# A minibinder against a gamma-butyrobetaine hydroxylase-like domain

The starting design is a 75-residue minibinder that lays its first two strands against strands of its target, a bacterial gamma-butyrobetaine hydroxylase-like N-terminal domain-containing protein.

Target sequence: MDHFPTKISANRTNRILTIEWDDGHVSQYPFGLLRAACPCASCRGGHEYMRSEPDEEVFEVNLPESPATRMKKLEAVGSYAITIEWEDGHHFGIFNWHYLRKLCPCEICRPSK

Starting binder sequence: MRVLYFEDDEEAFLIFDPEFGEFYAIKGKNGKIKKAYIADENGDFEEIDLDNLEEYADDEYKKKFLEMYEEVAKQ

In silico complex, binder last:
Amino acid sequence: MDHFPTKISANRTNRILTIEWDDGHVSQYPFGLLRAACPCASCRGGHEYMRSEPDEEVFEVNLPESPATRMKKLEAVGSYAITIEWEDGHHFGIFNWHYLRKLCPCEICRPSK
Amino acid sequence: MRVLYFEDDEEAFLIFDPEFGEFYAIKGKNGKIKKAYIADENGDFEEIDLDNLEEYADDEYKKKFLEMYEEVAKQ
Repeated sequence: MDHFPTKISANRTNRILTIEWDDGHVSQYPFGLLRAACPCASCRGGHEYMRSEPDEEVFEVNLPESPATRMKKLEAVGSYAITIEWEDGHHFGIFNWHYLRKLCPCEICRPSK
Repeated sequence: MRVLYFEDDEEAFLIFDPEFGEFYAIKGKNGKIKKAYIADENGDFEEIDLDNLEEYADDEYKKKFLEMYEEVAKQ
């Protein structure tokens, strides 16, 4: 069963996007993680590399504060996704709810082995 | 188009209510809501007149809108 967000907030001071889900779970995403996990074709090396779930490697990337990780615009896409525009102008990734739920970095969603 | 622009020290909110629609807001750096929107039936933004909240939506939608507004305001 896919989860649906009930609230999304993006805080530029703390650099965290927070999603509250319909099952009561709360996900917190650093902007650096969101930028590293951008699902667009150009970020994932072309169309044949697009995936419905994030690569495990994105959780190991420690992207620093920069224009590429400063969120400038946030857009709802239909009722199924958001897009993010960063201050470096990148805006091509569509983060659907399934993708975002799989990207949650918390201990429950990504237990340490 | 439903795009929120927000600046340094601001916070953007999206609230999704499957029965009544979507609510969007920007909190400015002072922590107060500076802009708020609902999505119309075509998915375009309708900006809320924050100085005259009582004039939006019929009674059922107005009540739900005010609940969403208050939820964001207390964050």

All structures and binding effects described here are computed predictions, not experimental measurements.

Along the binder's first strand and the loop before it, R2, L4 and F6 form backbone hydrogen bonds with target A76, L74 and K72. Along its second strand, E10, A12, L14 and F16 pair likewise with target R12, A10, I8 and T6. The connecting loop passes target R12 and T13. Farther along the binder, Y24 rests on target A76, and Q75 hydrogen-bonds to target K7.

Each mutant is compared with the parent, the best design up to that point.

## The second strand and the C-terminal helix

The double mutation A12D and L14F is predicted to weaken binding greatly. In the parent, both second-strand residues pair with the target backbone, and L14 also lies against target L74. The mutant cannot be placed reliably on the target. A charge beside paired strands can be costly to desolvate, and a phenyl ring may crowd a space that fits leucine, but either change could be responsible. Neither is kept.

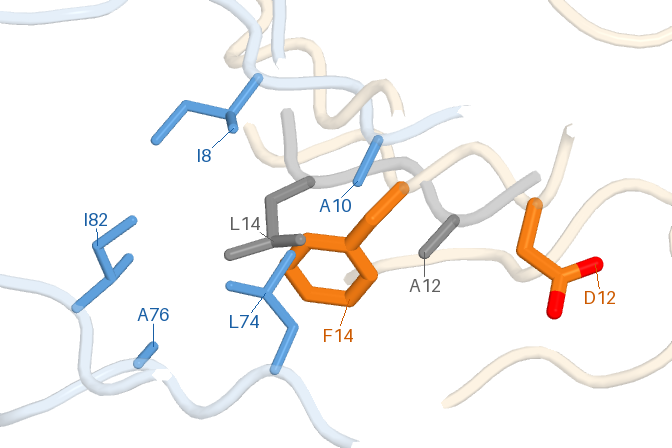
A12D and L14F laid onto the parent's pose near target I8, A10 and L74, with old side chains in gray, new ones in orange and target residues in blue. Here and below, any dashes link polar atoms that lie close in one sampled model; the discussion ignores those that don't recur across predictions.

E71D, in the binder's second helix, is predicted to destabilize the complex. E71 has no consistent contact with the target, whereas D71 forms a salt bridge with target K7. That gain does not explain the outcome. Aspartate generally suits a helix less well than glutamate, which may outweigh an exposed ion pair. The parent retains E71.

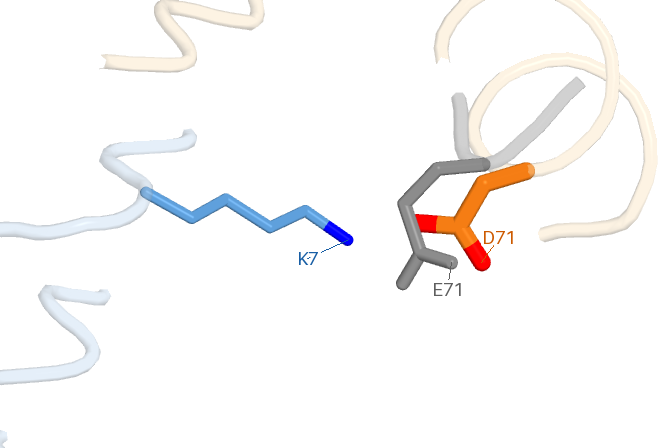
E71D on the binder, shown with target K7.

## The connecting loop and its flanks

With D9L, binding is predicted to weaken sharply. The parent's D9 sits in the loop between the strands and hydrogen-bonds to target T13, while the leucine mutant has no dependable bound arrangement. Leucine has no polar side-chain group and may also fit a tight turn poorly. The mutation is dropped.

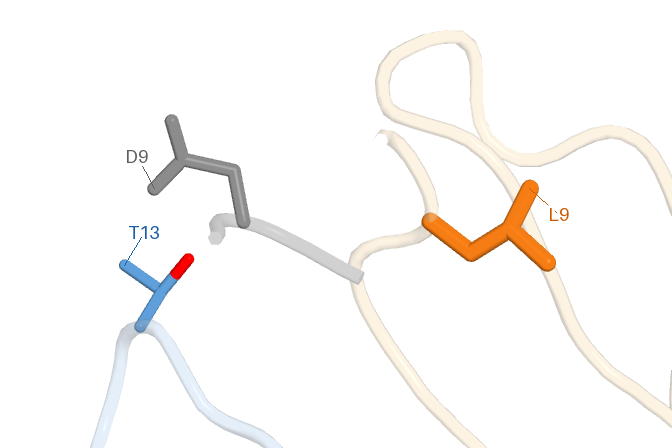
D9L laid onto the parent's pose beside target T13.

The neighboring mutation E10N is predicted to destabilize the complex severely and is also dropped. E10 begins the second strand with a backbone hydrogen bond to target R12. Asparagine could in principle make the same bond, yet the mutant's position on the target is uncertain. The contacts offer no clear cause.

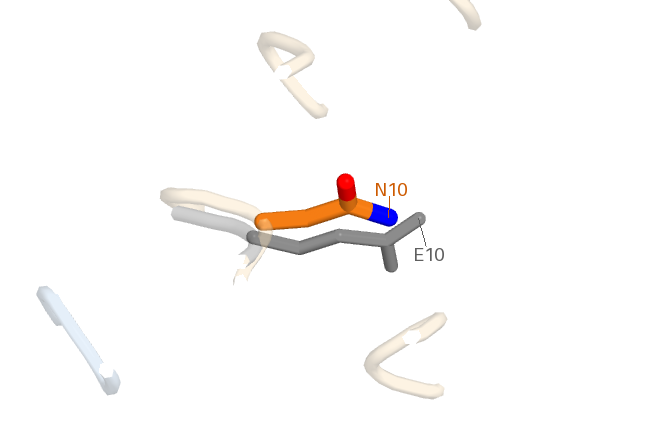
E10N on the binder, with no target residue close enough to be drawn.

F6L, in the first strand, is predicted to strengthen binding. F6 spreads its ring across target A10, R12, M71, K72 and K73. L6 packs only against R12 and M71, while preserving the backbone hydrogen bonds to R12 and K72. A smaller, more flexible hydrophobic side chain may settle more easily here, so a broader footprint need not mean a better fit. This mutant becomes the parent.

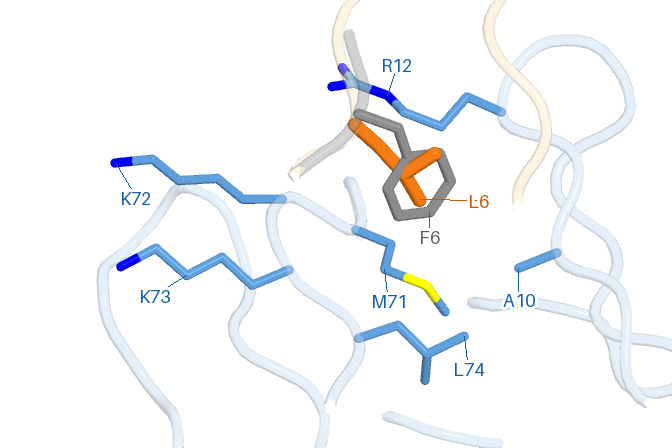
F6L among target A10, R12, M71, K72, K73 and L74.

## The chain ends and the loop

Together, R2G and E7Q are predicted to weaken binding. In this comparison R2 only grazes the target around A76, and G2 makes a backbone hydrogen bond to that residue. Binder position 7 skims target R12 before and after. Nearby, binder D8 loses its salt bridge to R12, though it also escapes the like charge of target E87, and it takes over the backbone bond to R12 from binder L6. The lost ion pair or glycine's flexibility could contribute, and both mutations are discarded.

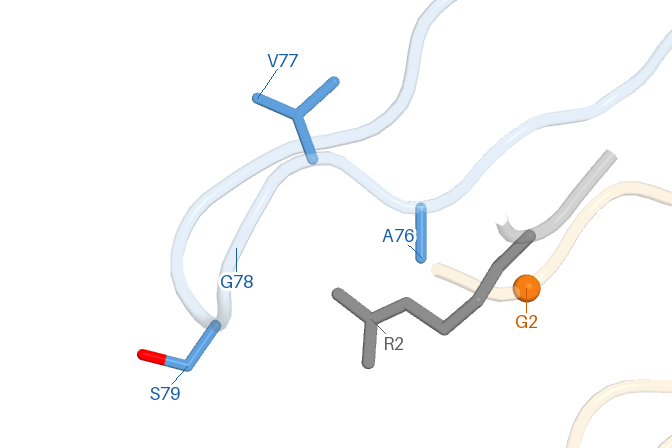
R2G beside target A76, V77, G78 and S79.

D9G is predicted to leave binding about the same, so the parent stands. Glycine gives up the hydrogen bond to target T13 and only brushes R12 and T13, while binder L6 loses its contact with target M71. The T13 bond therefore appears dispensable. Because aspartate and glycine both suit turns, the damage from D9L more likely reflects loop geometry or hydrophobic bulk.

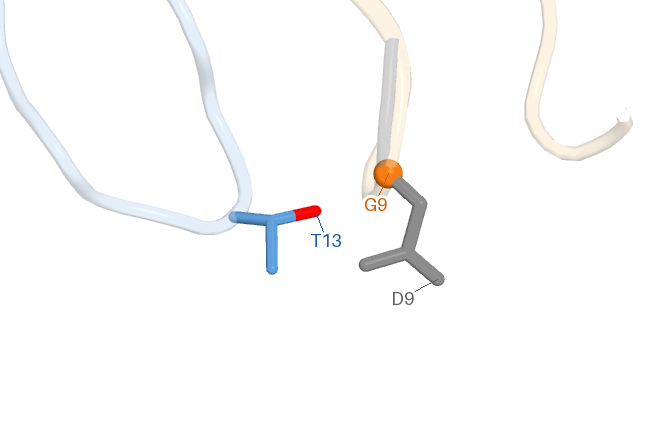
D9G next to target T13.

Combining Y24M with Q75W is predicted to destabilize the complex. On the third strand, Y24 rests against target A76, a contact that methionine does not maintain. At the C-terminus, W75 replaces a hydrogen bond to target K7 with packing against K7 and S9. Binder I15 loses its contact with K7, while binder E71 gains a salt bridge to it and binder L14 reaches target I8. The new contacts apparently fail to repay the losses, although the two mutations cannot be judged separately. Neither is carried forward.

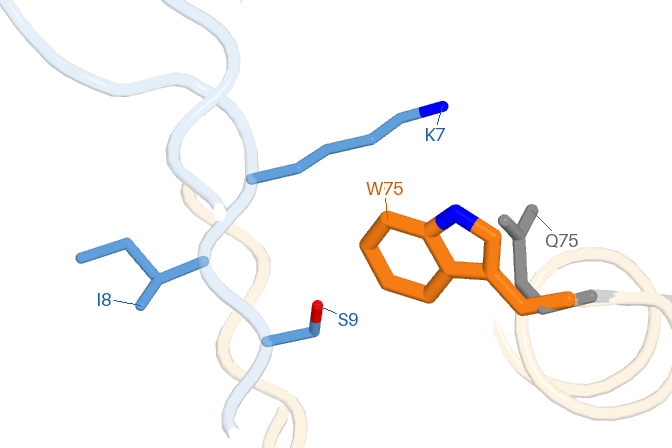
Q75W with target K7, I8 and S9.

For E10D, the predicted stability of the complex is essentially unchanged. D10 preserves the backbone pairing with target R12, although the loop's other bonds to R12 rearrange and binder D8 loses its salt bridge. Aspartate and asparagine are nearly the same size, so the contrast with E10N suggests that negative charge matters more than length here. The result also suggests that the D8 salt bridge is not essential. E10 stays.

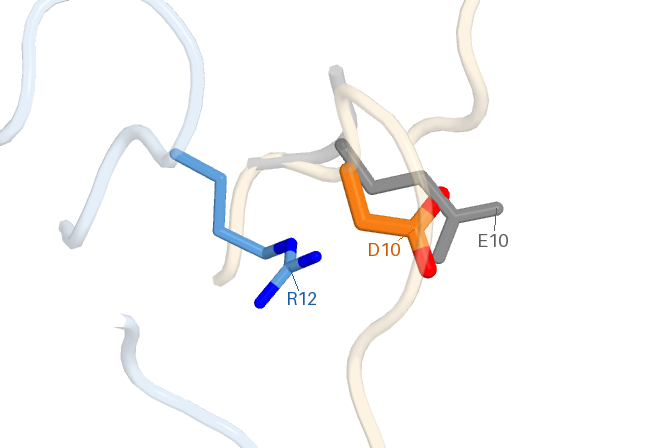
E10D beside target R12.

## Side chains along the paired strands

The mutant carrying D9T and F16N is predicted to weaken binding drastically. In the parent, D9 bonds to target T13, and F16 covers a largely nonpolar patch formed by target P5, T6, I8 and W97. No trustworthy placement emerges for the mutant. Asparagine is a poor substitute for an aromatic ring on such a surface, and β-branched threonine may strain the turn. Their shares of the loss are unknown, and the pair is rejected.

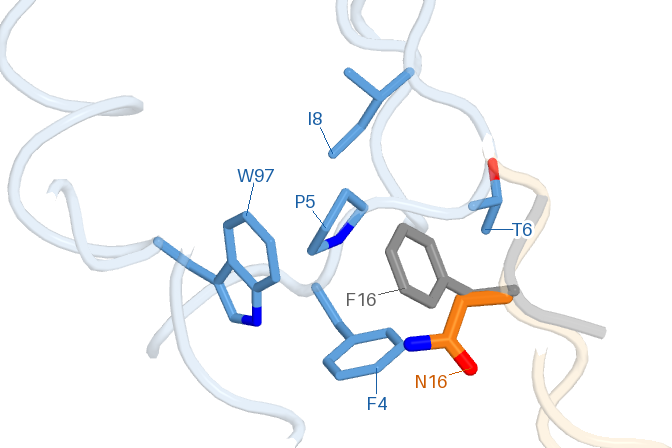
F16N with target F4, P5, T6, I8 and W97.

L4W with F13M is predicted to destabilize the complex greatly. L4 contributes a backbone bond to target L74, which W4 retains while adding packing against L74 and A76. M13 touches target K7 as well as the S9 contacted by F13. However, binder E11 loses a hydrogen bond to target N11, and binder I15 no longer meets K7. The bulky indole may disturb how the strands sit, or methionine may support the second strand less well. The parent is retained.

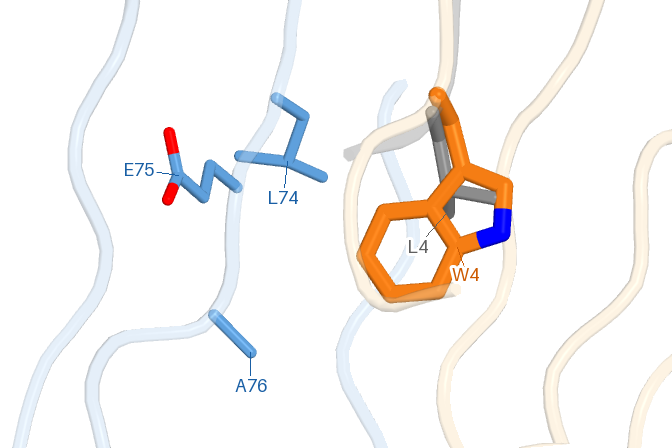
L4W against target L74, E75 and A76.

On its own, L4M is predicted to weaken binding. Methionine keeps the backbone bond to target L74 and adds side-chain contact with it. Binder R2 and F13 also gain packing, but binder Y24 loses its hold on target A76. As in the mutant containing L4W, extra contact at position 4 accompanies a poorer result, perhaps because leucine fits better among the neighboring binder side chains. L4 remains.

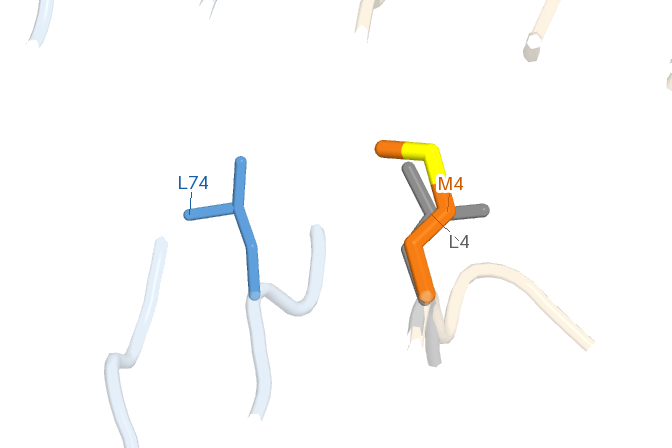
L4M beside target L74.

The pair D8E and A12E is predicted to destabilize the complex severely, and it is set aside. In the parent, D8 forms a salt bridge with target R12 close to the like-charged E87, and A12 pairs with target A10. The mutant's binding geometry is unresolved. This echoes the mutant containing A12D and suggests that an acid fits poorly at position 12. Both cases include a second mutation, however, and a longer side chain at position 8 could also increase repulsion from target E87.

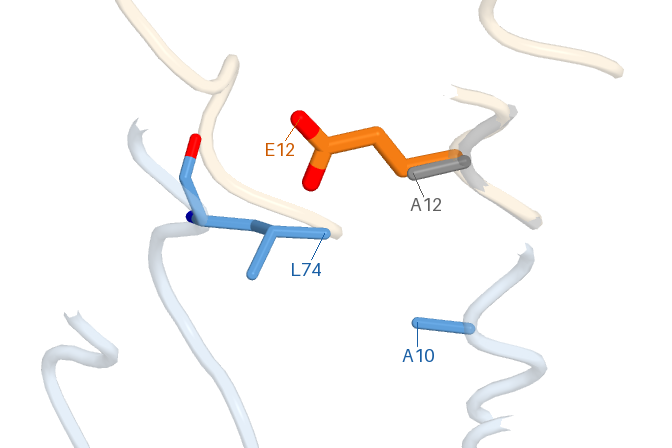
A12E laid onto the parent's pose near target A10 and L74.

L14I is predicted to have no appreciable effect on binding. Isoleucine reproduces both the backbone bond to target I8 and the packing against target L74. The two side chains have the same size and similar hydrophobicity, which probably explains the tolerance. The parent is unchanged.

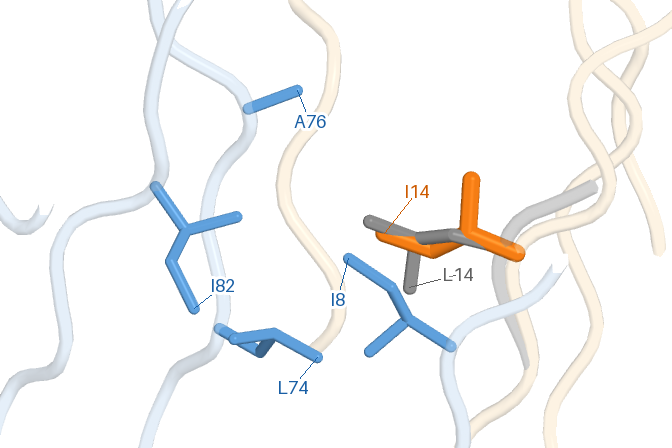
L14I among target I8, L74, A76 and I82.

## The outer ends of the strands

Predicted binding also holds about level with P18K, in the loop after the second strand. Neither proline nor lysine makes a lasting contact with the target. The position seems far enough from the interface to accept a charge and a more flexible backbone, but the mutation is not adopted.

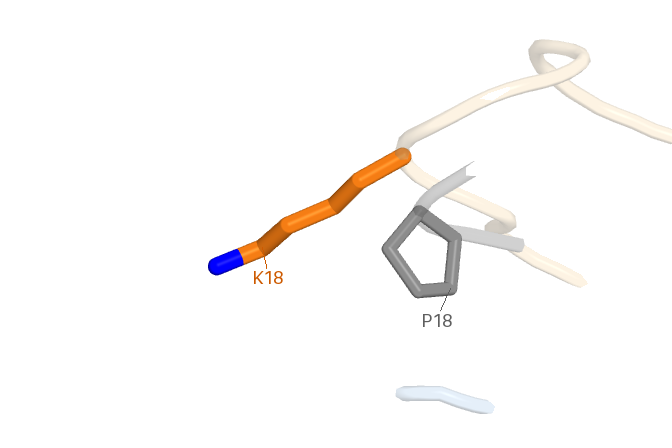
P18K on the binder, with no target residue near enough to be shown.

M1Q combined with L14I is predicted to stabilize the complex. Q1, like M1, makes only glancing contact with target E75. I14 keeps the backbone bond to target I8 but here no longer packs against L74. Elsewhere, binder F13 gains contact with target K7, and a backbone bond to target R12 passes from binder L6 to E7. Since L14I alone is neutral, the gain seems to need M1Q, by itself or in combination, although its contacts do not reveal why. This mutant becomes the parent.

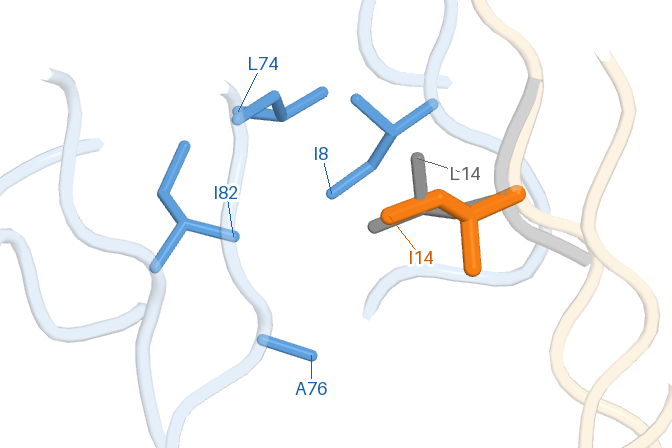
L14I in the double mutant, with target I8, L74, A76 and I82.

Introducing R2L and F16A is predicted to weaken binding. In this parent, R2 pairs with and packs against target A76 and hydrogen-bonds to the backbone of target G78, whereas L2 scarcely reaches that surface. A16 retains the backbone bond to target T6 but surrenders the ring's packing against F4, P5, T6, I8 and W97. Both strands thus lose contacts at their outer ends, and either loss could matter. Neither mutation is kept.

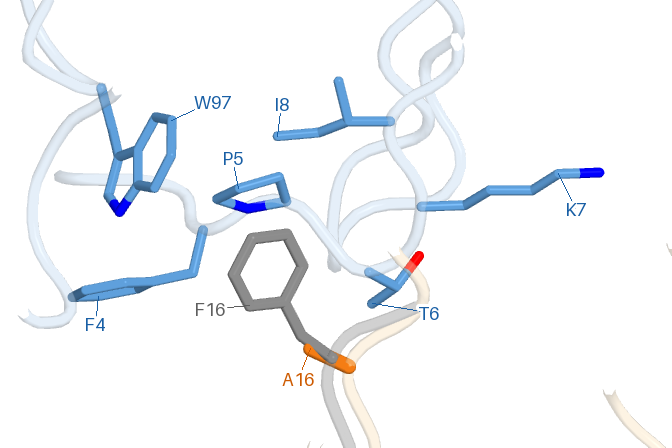
F16A facing target F4, P5, T6, I8 and W97.

Y5D together with F16N is predicted to destabilize the complex. D5 still lies against target K73, as Y5 does, and adds a salt bridge with target K72. N16 keeps the pairing with target T6 and hydrogen-bonds to the backbone of P5, but the aromatic packing disappears. Binder R2 also loses its backbone bond to target A76, and binder L6 its contact with target M71. The new polar bonds seem insufficient to replace the buried nonpolar surface, though aspartate's low strand propensity may contribute too. The parent stands.

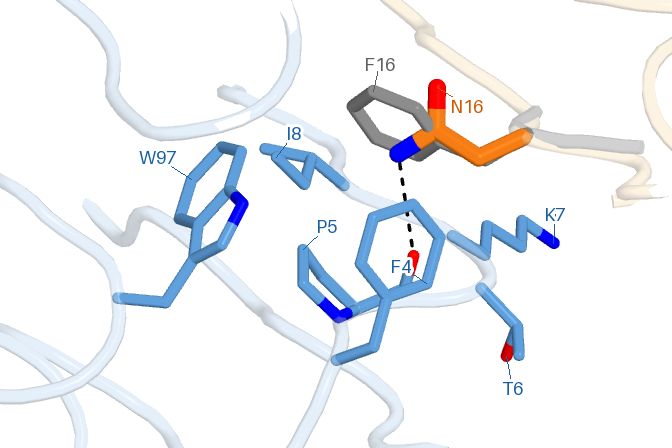
F16N, in the mutant that also carries Y5D, near target F4, P5, T6, I8 and W97.

## The interface as a whole

The best design carries M1Q, F6L and L14I, and it is predicted to bind much more strongly than the starting design, with a confidently modelled interface.

Final binder sequence: QRVLYLEDDEEAFIIFDPEFGEFYAIKGKNGKIKKAYIADENGDFEEIDLDNLEEYADDEYKKKFLEMYEEVAKQ

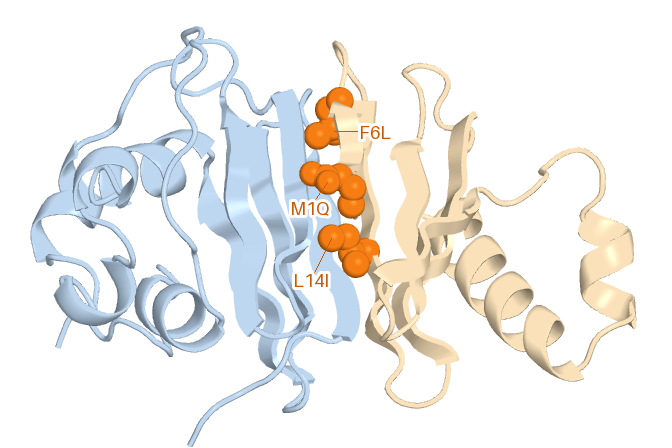
The final complex, with the target in pale blue, the binder in pale orange and the side chains changed by M1Q, F6L and L14I as orange spheres.

The predictions favor a binder that pairs its backbone with two target segments, T6 to R12 and K72 to A76, and sets well-fitting hydrophobic side chains along them. At binder position 6, leucine is preferred to phenylalanine against target R12 and M71. Leucine also does best among the residues tried at position 4. Position 14 accepts leucine or isoleucine, and the best design combines isoleucine with Q1. Binder F16 appears worth keeping over the patch around target W97, as do a small A12 and the contacts of R2 and Y24 with target A76, although the evidence for each comes only from double mutants.

In and beside the connecting loop, the predictions favor a turn-friendly aspartate or glycine at position 9 and an acidic residue at position 10. They disfavor leucine at 9, asparagine at 10, methionine at 4 and aspartate at 71. With less certainty, they also disfavor an acid at 12, large aromatics at 4 or 14, and small or polar residues at 16. On this target, an added salt bridge or a wider packing surface is a poor guide to predicted binding, and preserving the fit of the paired strands appears to matter more.